# Fitting a nanobody to the strands and loops of a PKD domain

A phenylalanine sits in a loop of the target, a PKD domain-containing protein from Bacteria division WOR-3, with side chains from a nanobody's CDR1 and CDR2 loops gathered around its ring. The site also takes in a tryptophan, a glutamate, a pair of arginines and stretches of accessible backbone.

Target sequence: MSIRRAWRAGVLVLLGACEMAGPLGGENHRPWSPAVSGPSAALVGERLEFSVVVFDPDGDRVRVFVAWGDGDTSDYGEFVFSGAEVIFEHSYREPGTFSISARCHDLEPKFSDWSRPRAVSVTRP

Starting nanobody: DVQLQASGGGSVQAGGSLRLSCVASQNIDSIDVMGWYRQVPGSQRERVALINSRGTAYAGSVEGRFTISRDNAKNSIYLQMNNLKPEDSAVYYCRAWGDNVYWGQGTQVTVSS

Backbone model:
């Protein structure tokens, strides 16, 4: 069985430390579920980009990983601040309908719930 | 497919206020995140404010002055911009993360000193 990985966390954008607004002190809360958006249809072998946006109510840094629904997952991305957008790339090797979801965690770690799943319908050219 | 229509831009003096509106073509209950970006000529679009079902996130430069809100009944988000500064002058764009990522047309905000 062949498992493919998305290599590129999106880079980023990196944004900025100076955009952090979380309060100092107090109880650290888990990150909120990230949002995943991207194409809903693709061809086998097509390189796809998915946008993932993250939130942490304390303004803590979080990192994302994506489950592609084909048995593969992304590597974890870099730690980013709340409100950041991370781009992930993936290609599907077989036709089918795949369910993509993402989750993130902060430095403690505390983990988000999974994102709303997104379906991708993959067909042969 | 989601279409986003932004409005409410205009010219004001520094210290003034404006309220931007963005109307989505479909029910925004199914859109996970919406928000506002802005762009000055020659620069990339920068994040201003985001909102989801649980809360908001702001750029540091606007926190305390701008407030994003969401009205699901009107399929809209708003950006209340108070104590405007000349450096807030930009084209403001609405953005949505639903099934895909969508952008609205821009609305110009110009703040005179």

All structures and outcomes here are computed, and none has been measured in a lab. Residues are numbered sequentially along each chain, without an antibody numbering scheme. Each candidate is made from the best design so far, called the parent, and compared with it. Changes are always to the binder.

## CDR3 and the charged strand residues

The first candidate, R95Y, scores far below the parent. The binder's R95, in CDR3, forms a salt bridge with E85 on a target strand, and with tyrosine there the nanobody has no reliable modelled position. Tyrosine has no positive charge to offer the glutamate, which is the likely reason.

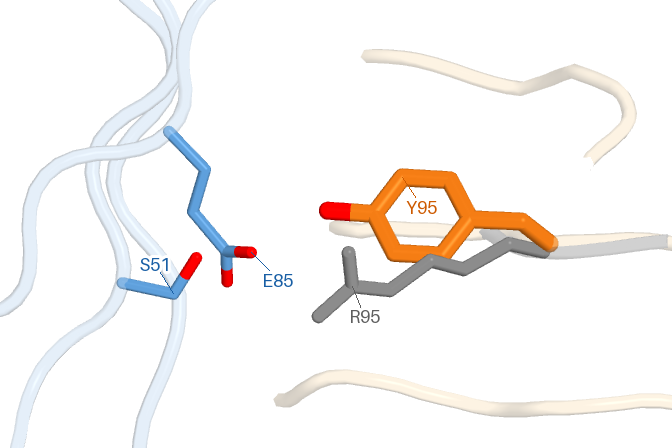
R95Y laid onto the parent's pose, with the old side chain in gray, the new one in orange and target residues S51 and E85 in blue. These views use one predicted model apiece and draw its polar contacts as dashes; the description keeps to bonds found in a majority of the models.

G98Y also brings a large predicted loss. This CDR3 glycine hydrogen-bonds through its backbone to the target's S37 and R118, whereas the tyrosine version cannot be placed with confidence. Backbone bonds require a close approach, and a bulky ring probably gets in the way.

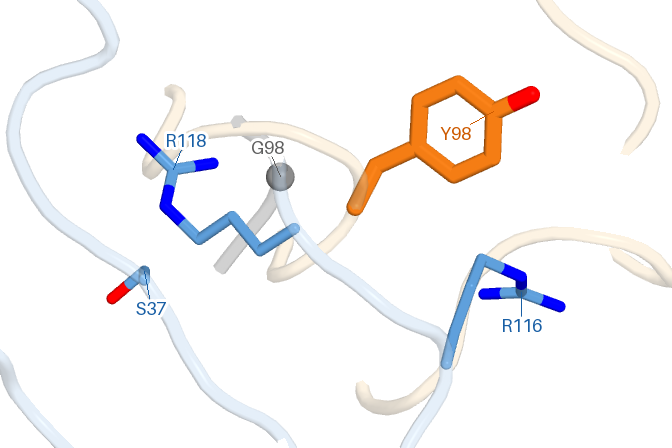
G98Y with target residues S37, R116 and R118.

## CDR2 and the aromatic residues

G55P, in CDR2, is predicted to be deleterious. The glycine only grazes the target's W32, while proline rests against both W32 and F55 of the target. The added contact does not explain a loss. Proline restricts the backbone, so it may deny the loop a shape that glycine allows.

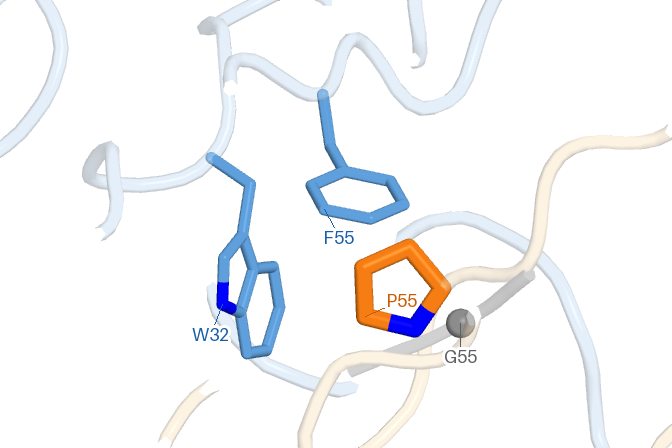
G55P near target W32 and F55, with the old binder laid onto the new pose.

With L50V, computed binding goes down sharply. The binder's L50, in CDR2, lies against the target's F55 and G83, and the valine candidate has no convincing bound arrangement. Both side chains are hydrophobic, but valine is shorter and branches closer to the backbone, so reach and shape seem to matter.

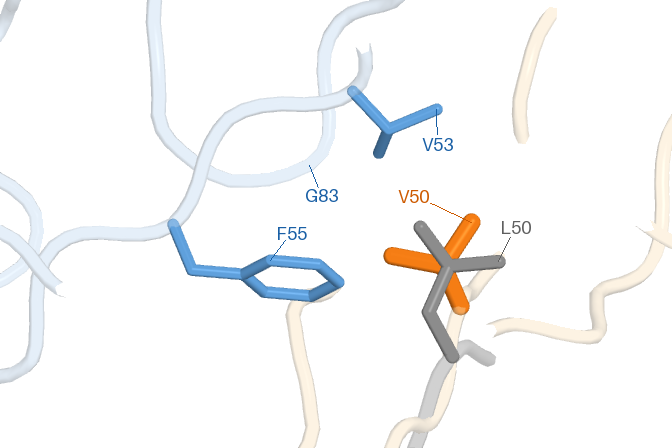
L50V with target residues V53, F55 and G83.

## The strand face and the flank of CDR2

W97Q scores far below the parent. In CDR3, the binder's W97 covers the target's strand residues S37 and V53 and hydrogen-bonds to its S51. No dependable complex emerges with glutamine, which can form hydrogen bonds but presumably cannot replace the broad, flat surface of the indole ring.

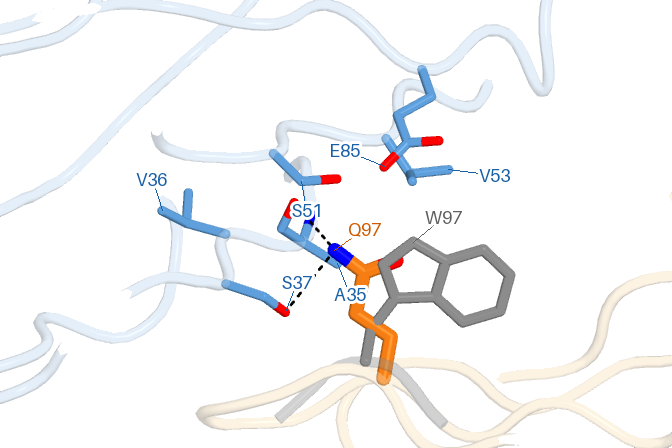
W97Q with target residues including S37, S51, V53 and E85.

Y58R+G98A is predicted to be beneficial, and it becomes the parent. Binder position 58, in CDR2, has no consistent contact with the target as either tyrosine or arginine. In CDR3, A98 keeps the backbone hydrogen bonds to target S37 and R118, so a methyl group evidently fits there. The nanobody shifts on the target, but the contacts do not explain the gain, and this candidate alone cannot assign it to either change.

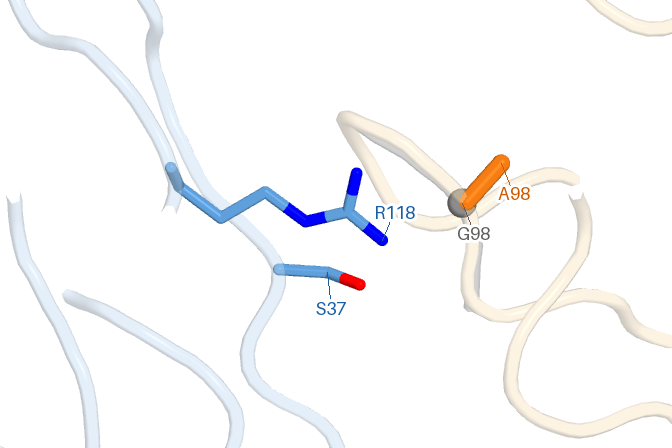
G98A with target residues S37 and R118.

R95Y+A98R gives a large predicted loss. In the parent, these CDR3 positions supply the salt bridge to target E85 and the backbone bonds to target S37 and R118. The candidate has no trustworthy pose. An arginine at 98 could crowd the surface or repel the target's R118, but R95Y is very costly alone in the starting design and may be explanation enough.

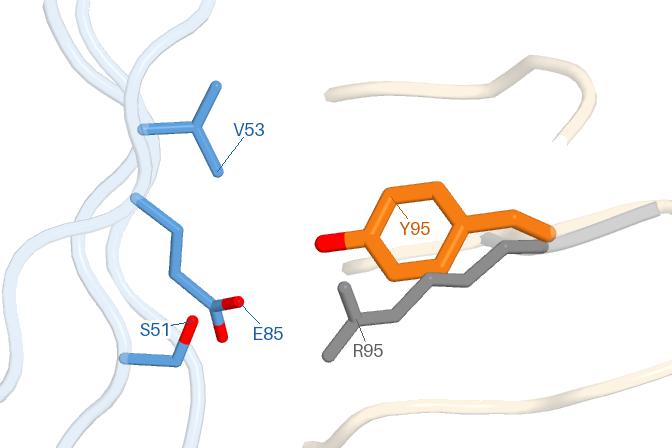
R95Y laid onto the parent's pose, with target residues S51, V53 and E85.

R58Y, which restores the original tyrosine and keeps A98, scores below the parent. Neither side chain steadily touches the target, though elsewhere in CDR2 the binder's N52 loses its contact with target F55. This reversal isolates position 58 and shows that arginine is favored alongside A98. Its effect appears indirect, perhaps through the way CDR2 sits, and R58 stays.

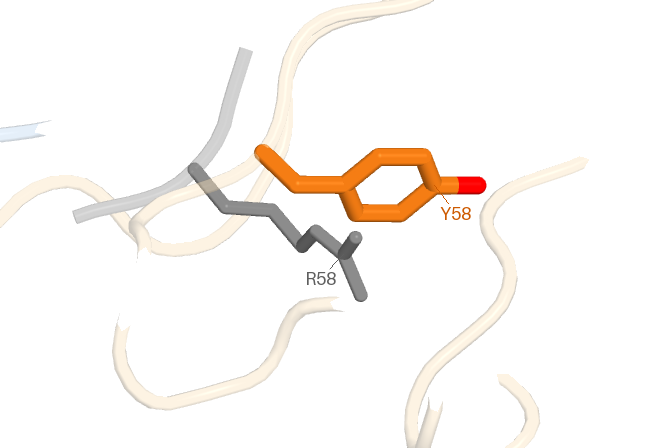
R58Y, with no target residue close enough to be drawn.

Computed binding falls steeply with A57V+W97V. The parent's A57, in CDR2, touches target F55, while its W97 lies across target S37, V53 and E85 and bonds to S51. With both valines, the binder's placement becomes uncertain. Losing the indole is the likelier cause, given W97Q, although the effect of A57V cannot be separated out.

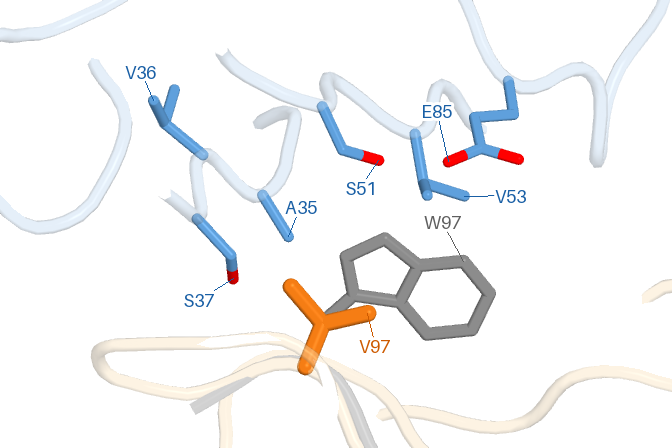
W97V laid onto the parent's pose, with target residues including S37, S51, V53 and E85.

## The target's loops and arginine pair

D99Q brings a predicted gain and is carried forward. The CDR3 aspartate makes a backbone-to-backbone hydrogen bond with G38 in a target loop. Glutamine keeps that bond, adds a hydrogen bond to the G38 backbone and leans against target S40. Its longer, neutral side chain seems better able to reach this loop, and its amide can donate hydrogen bonds, which a charged aspartate side chain cannot.

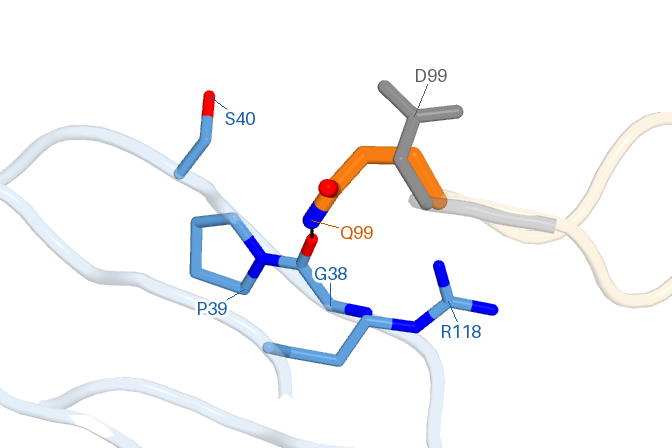
D99Q with target residues G38, P39, S40 and R118.

The CDR1 pair D32E+V33E is predicted to be strongly deleterious. The binder's D32 sits against target A35 and forms salt bridges with R116 and R118, while the binder's V33 touches target F55. The double glutamate yields no credible pose. D32E keeps the charge but lengthens its reach, and V33E puts a charge against a hydrophobic ring, so either could be responsible.

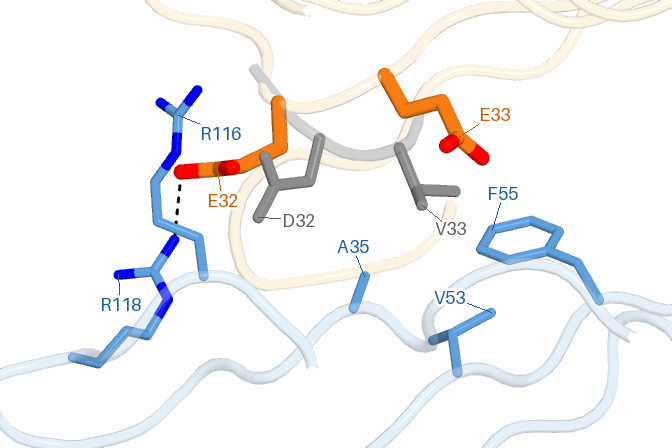
D32E+V33E with target residues A35, V53, F55, R116 and R118.

A57N scores above the parent and takes its place. Like alanine, the CDR2 asparagine rests on target F55, but it also hydrogen-bonds to the backbone of S82 in a target loop. The likely benefit resembles that of D99Q: an amide finds a backbone partner while the existing contact survives.

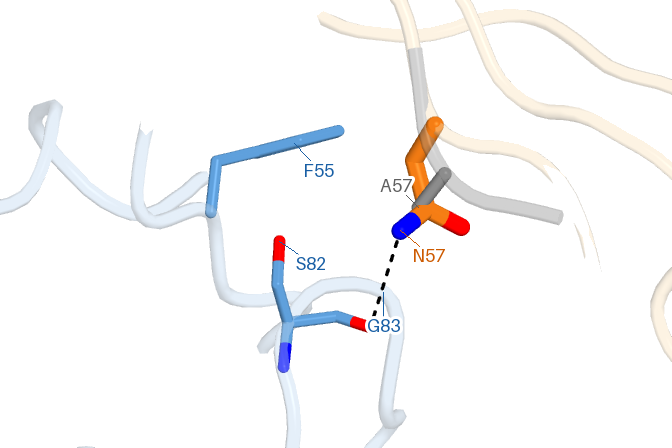
A57N with target residues F55, S82 and G83.

## Around the target's phenylalanine

N52W+V101Y produces a large predicted loss. In this parent, N52 of CDR2 only brushes target W32 and F55, and V101 of CDR3 only brushes target S37 and S51. With aromatics at both positions, the complex cannot be modelled reliably. Light contact need not mean spare room, and one or both rings may be too large.

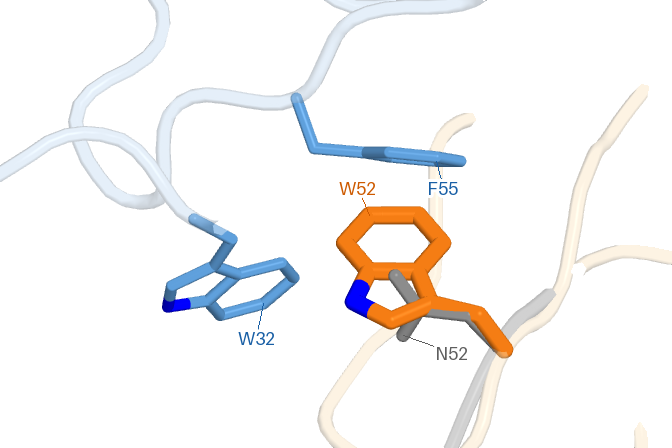
N52W laid onto the parent's pose, with target residues W32 and F55.

L50T+V101A likewise scores far below the parent. It alters the leucine that meets target F55 and G83 and trims the valine near target S37 and S51, leaving no well-defined pose. Threonine is shaped much like valine and is more polar, so the result fits the need for reach suggested by L50V. V101A may contribute too.

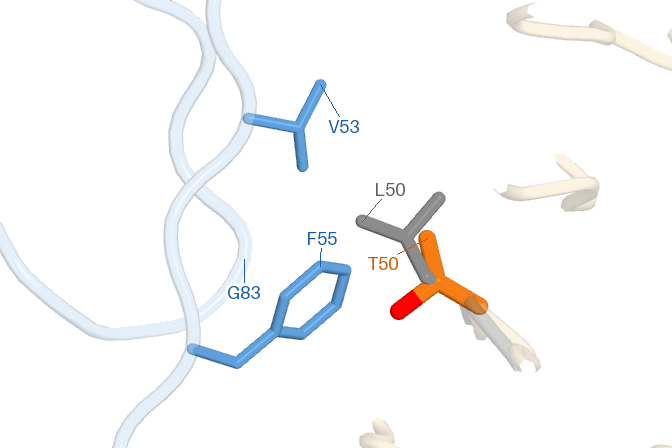
L50T with target residues V53, F55 and G83.

## Along CDR3

With W97R, computed binding goes far down. The parent's tryptophan hydrogen-bonds to target S51 and lies against V53 and E85. Arginine might seem a natural partner for that glutamate, yet the candidate finds no convincing position. As with glutamine, the inference is that polar groups cannot stand in for the ring's shape and surface.

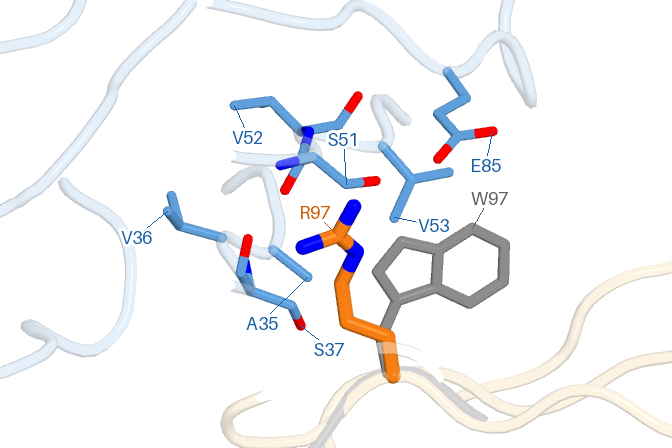
W97R laid onto the parent's pose, with target residues including S37, S51, V53 and E85.

N100D is predicted to be neutral, and the parent keeps its asparagine. Both residues sit against the target's G38. They are nearly the same shape, which suggests that this CDR3 contact is fairly indifferent to the added charge.

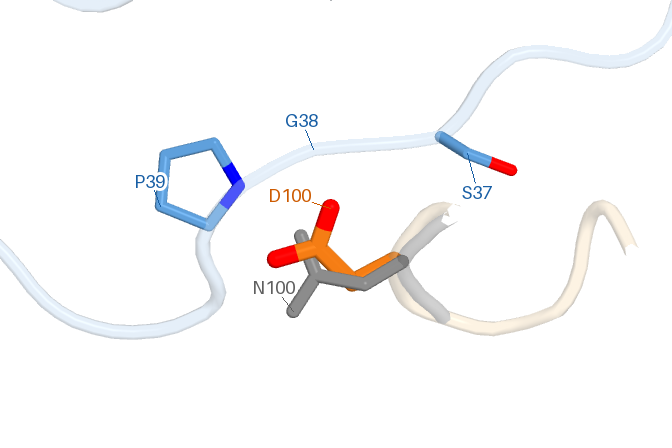
N100D with target residues S37, G38 and P39.

D32N+W97L comes with a large predicted loss. D32N removes the CDR1 charge that pairs with target R116 and R118, and W97L removes the ring that bonds to target S51 and covers V53 and E85. No reliable pose remains. The effects cannot be separated, but every replacement tried for W97, whether polar, charged or aliphatic, belongs to a candidate that scores far below its parent.

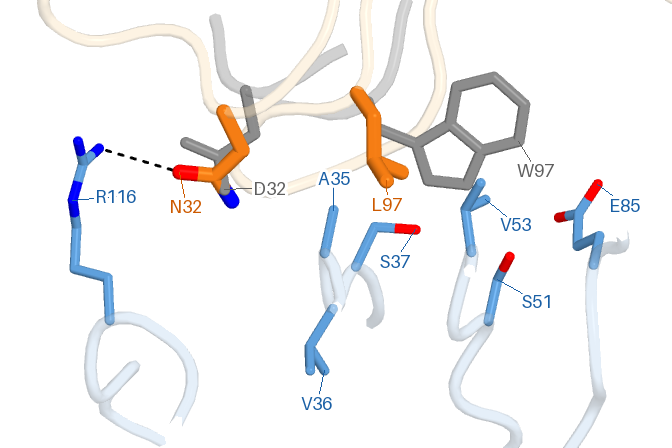
D32N+W97L with target residues including A35, S51, V53, E85 and R116.

## The CDR2 glycine

G55R is predicted to be strongly deleterious. Where the binder's glycine just skims target W32, arginine lies against the target's F55 and P57 and hydrogen-bonds to the P57 backbone. Over in CDR3, however, the binder's N100 loses its contact with target G38. As with proline, more local contact accompanies a poorer prediction, perhaps because glycine's small size and flexibility help the rest of the binder settle.

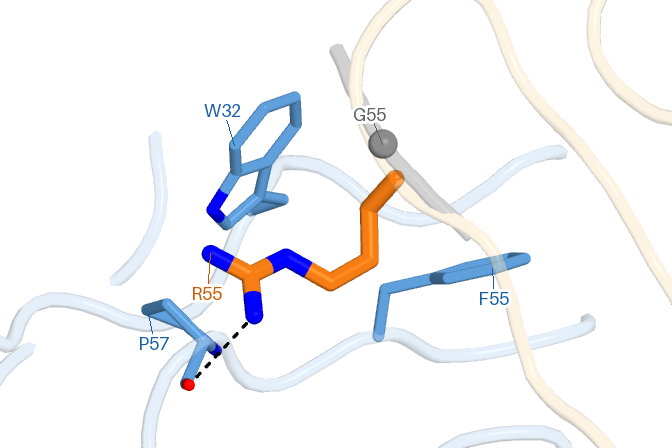
G55R with target residues W32, F55 and P57.

## The whole interface

The best design carries A57N+Y58R+G98A+D99Q. It scores far above the starting nanobody, and its interface is predicted with confidence.

Final sequence: DVQLQASGGGSVQAGGSLRLSCVASQNIDSIDVMGWYRQVPGSQRERVALINSRGTNRAGSVEGRFTISRDNAKNSIYLQMNNLKPEDSAVYYCRAWAQNVYWGQGTQVTVSS

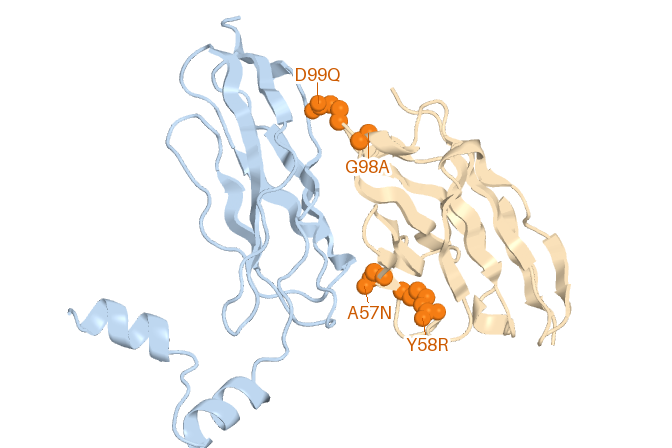
The whole final complex, with the target in pale blue, the binder in pale orange and the side chains that differ from the start as orange spheres.

Against the target's strands and charged residues, the predictions favor a broad aromatic ring and complementary charges. That means tryptophan at binder position 97 for target S51, V53 and E85, and arginine at 95 for E85. Aspartate at 32 suits target R116 and R118, although it is only ever changed alongside another residue.

Around the target's F55, they favor leucine at binder position 50, with V33 adding hydrophobic contact. The binder's R47 meets target G83 and its R54 meets target W32, but neither is tested. Where the target's loops offer backbone, neutral amides are preferred: the binder's N57 for S82 and its Q99 for G38. Arginine at binder position 58 is favored without any steady contact, while position 100 accepts asparagine or aspartate.

The predictions also favor keeping the binder small in places, with glycine at 55 and glycine or alanine at 98. They argue against adding bulk there, shortening L50, removing the charge of R95 or replacing W97. On this surface, they reward a new hydrogen bond when the existing contacts are largely preserved.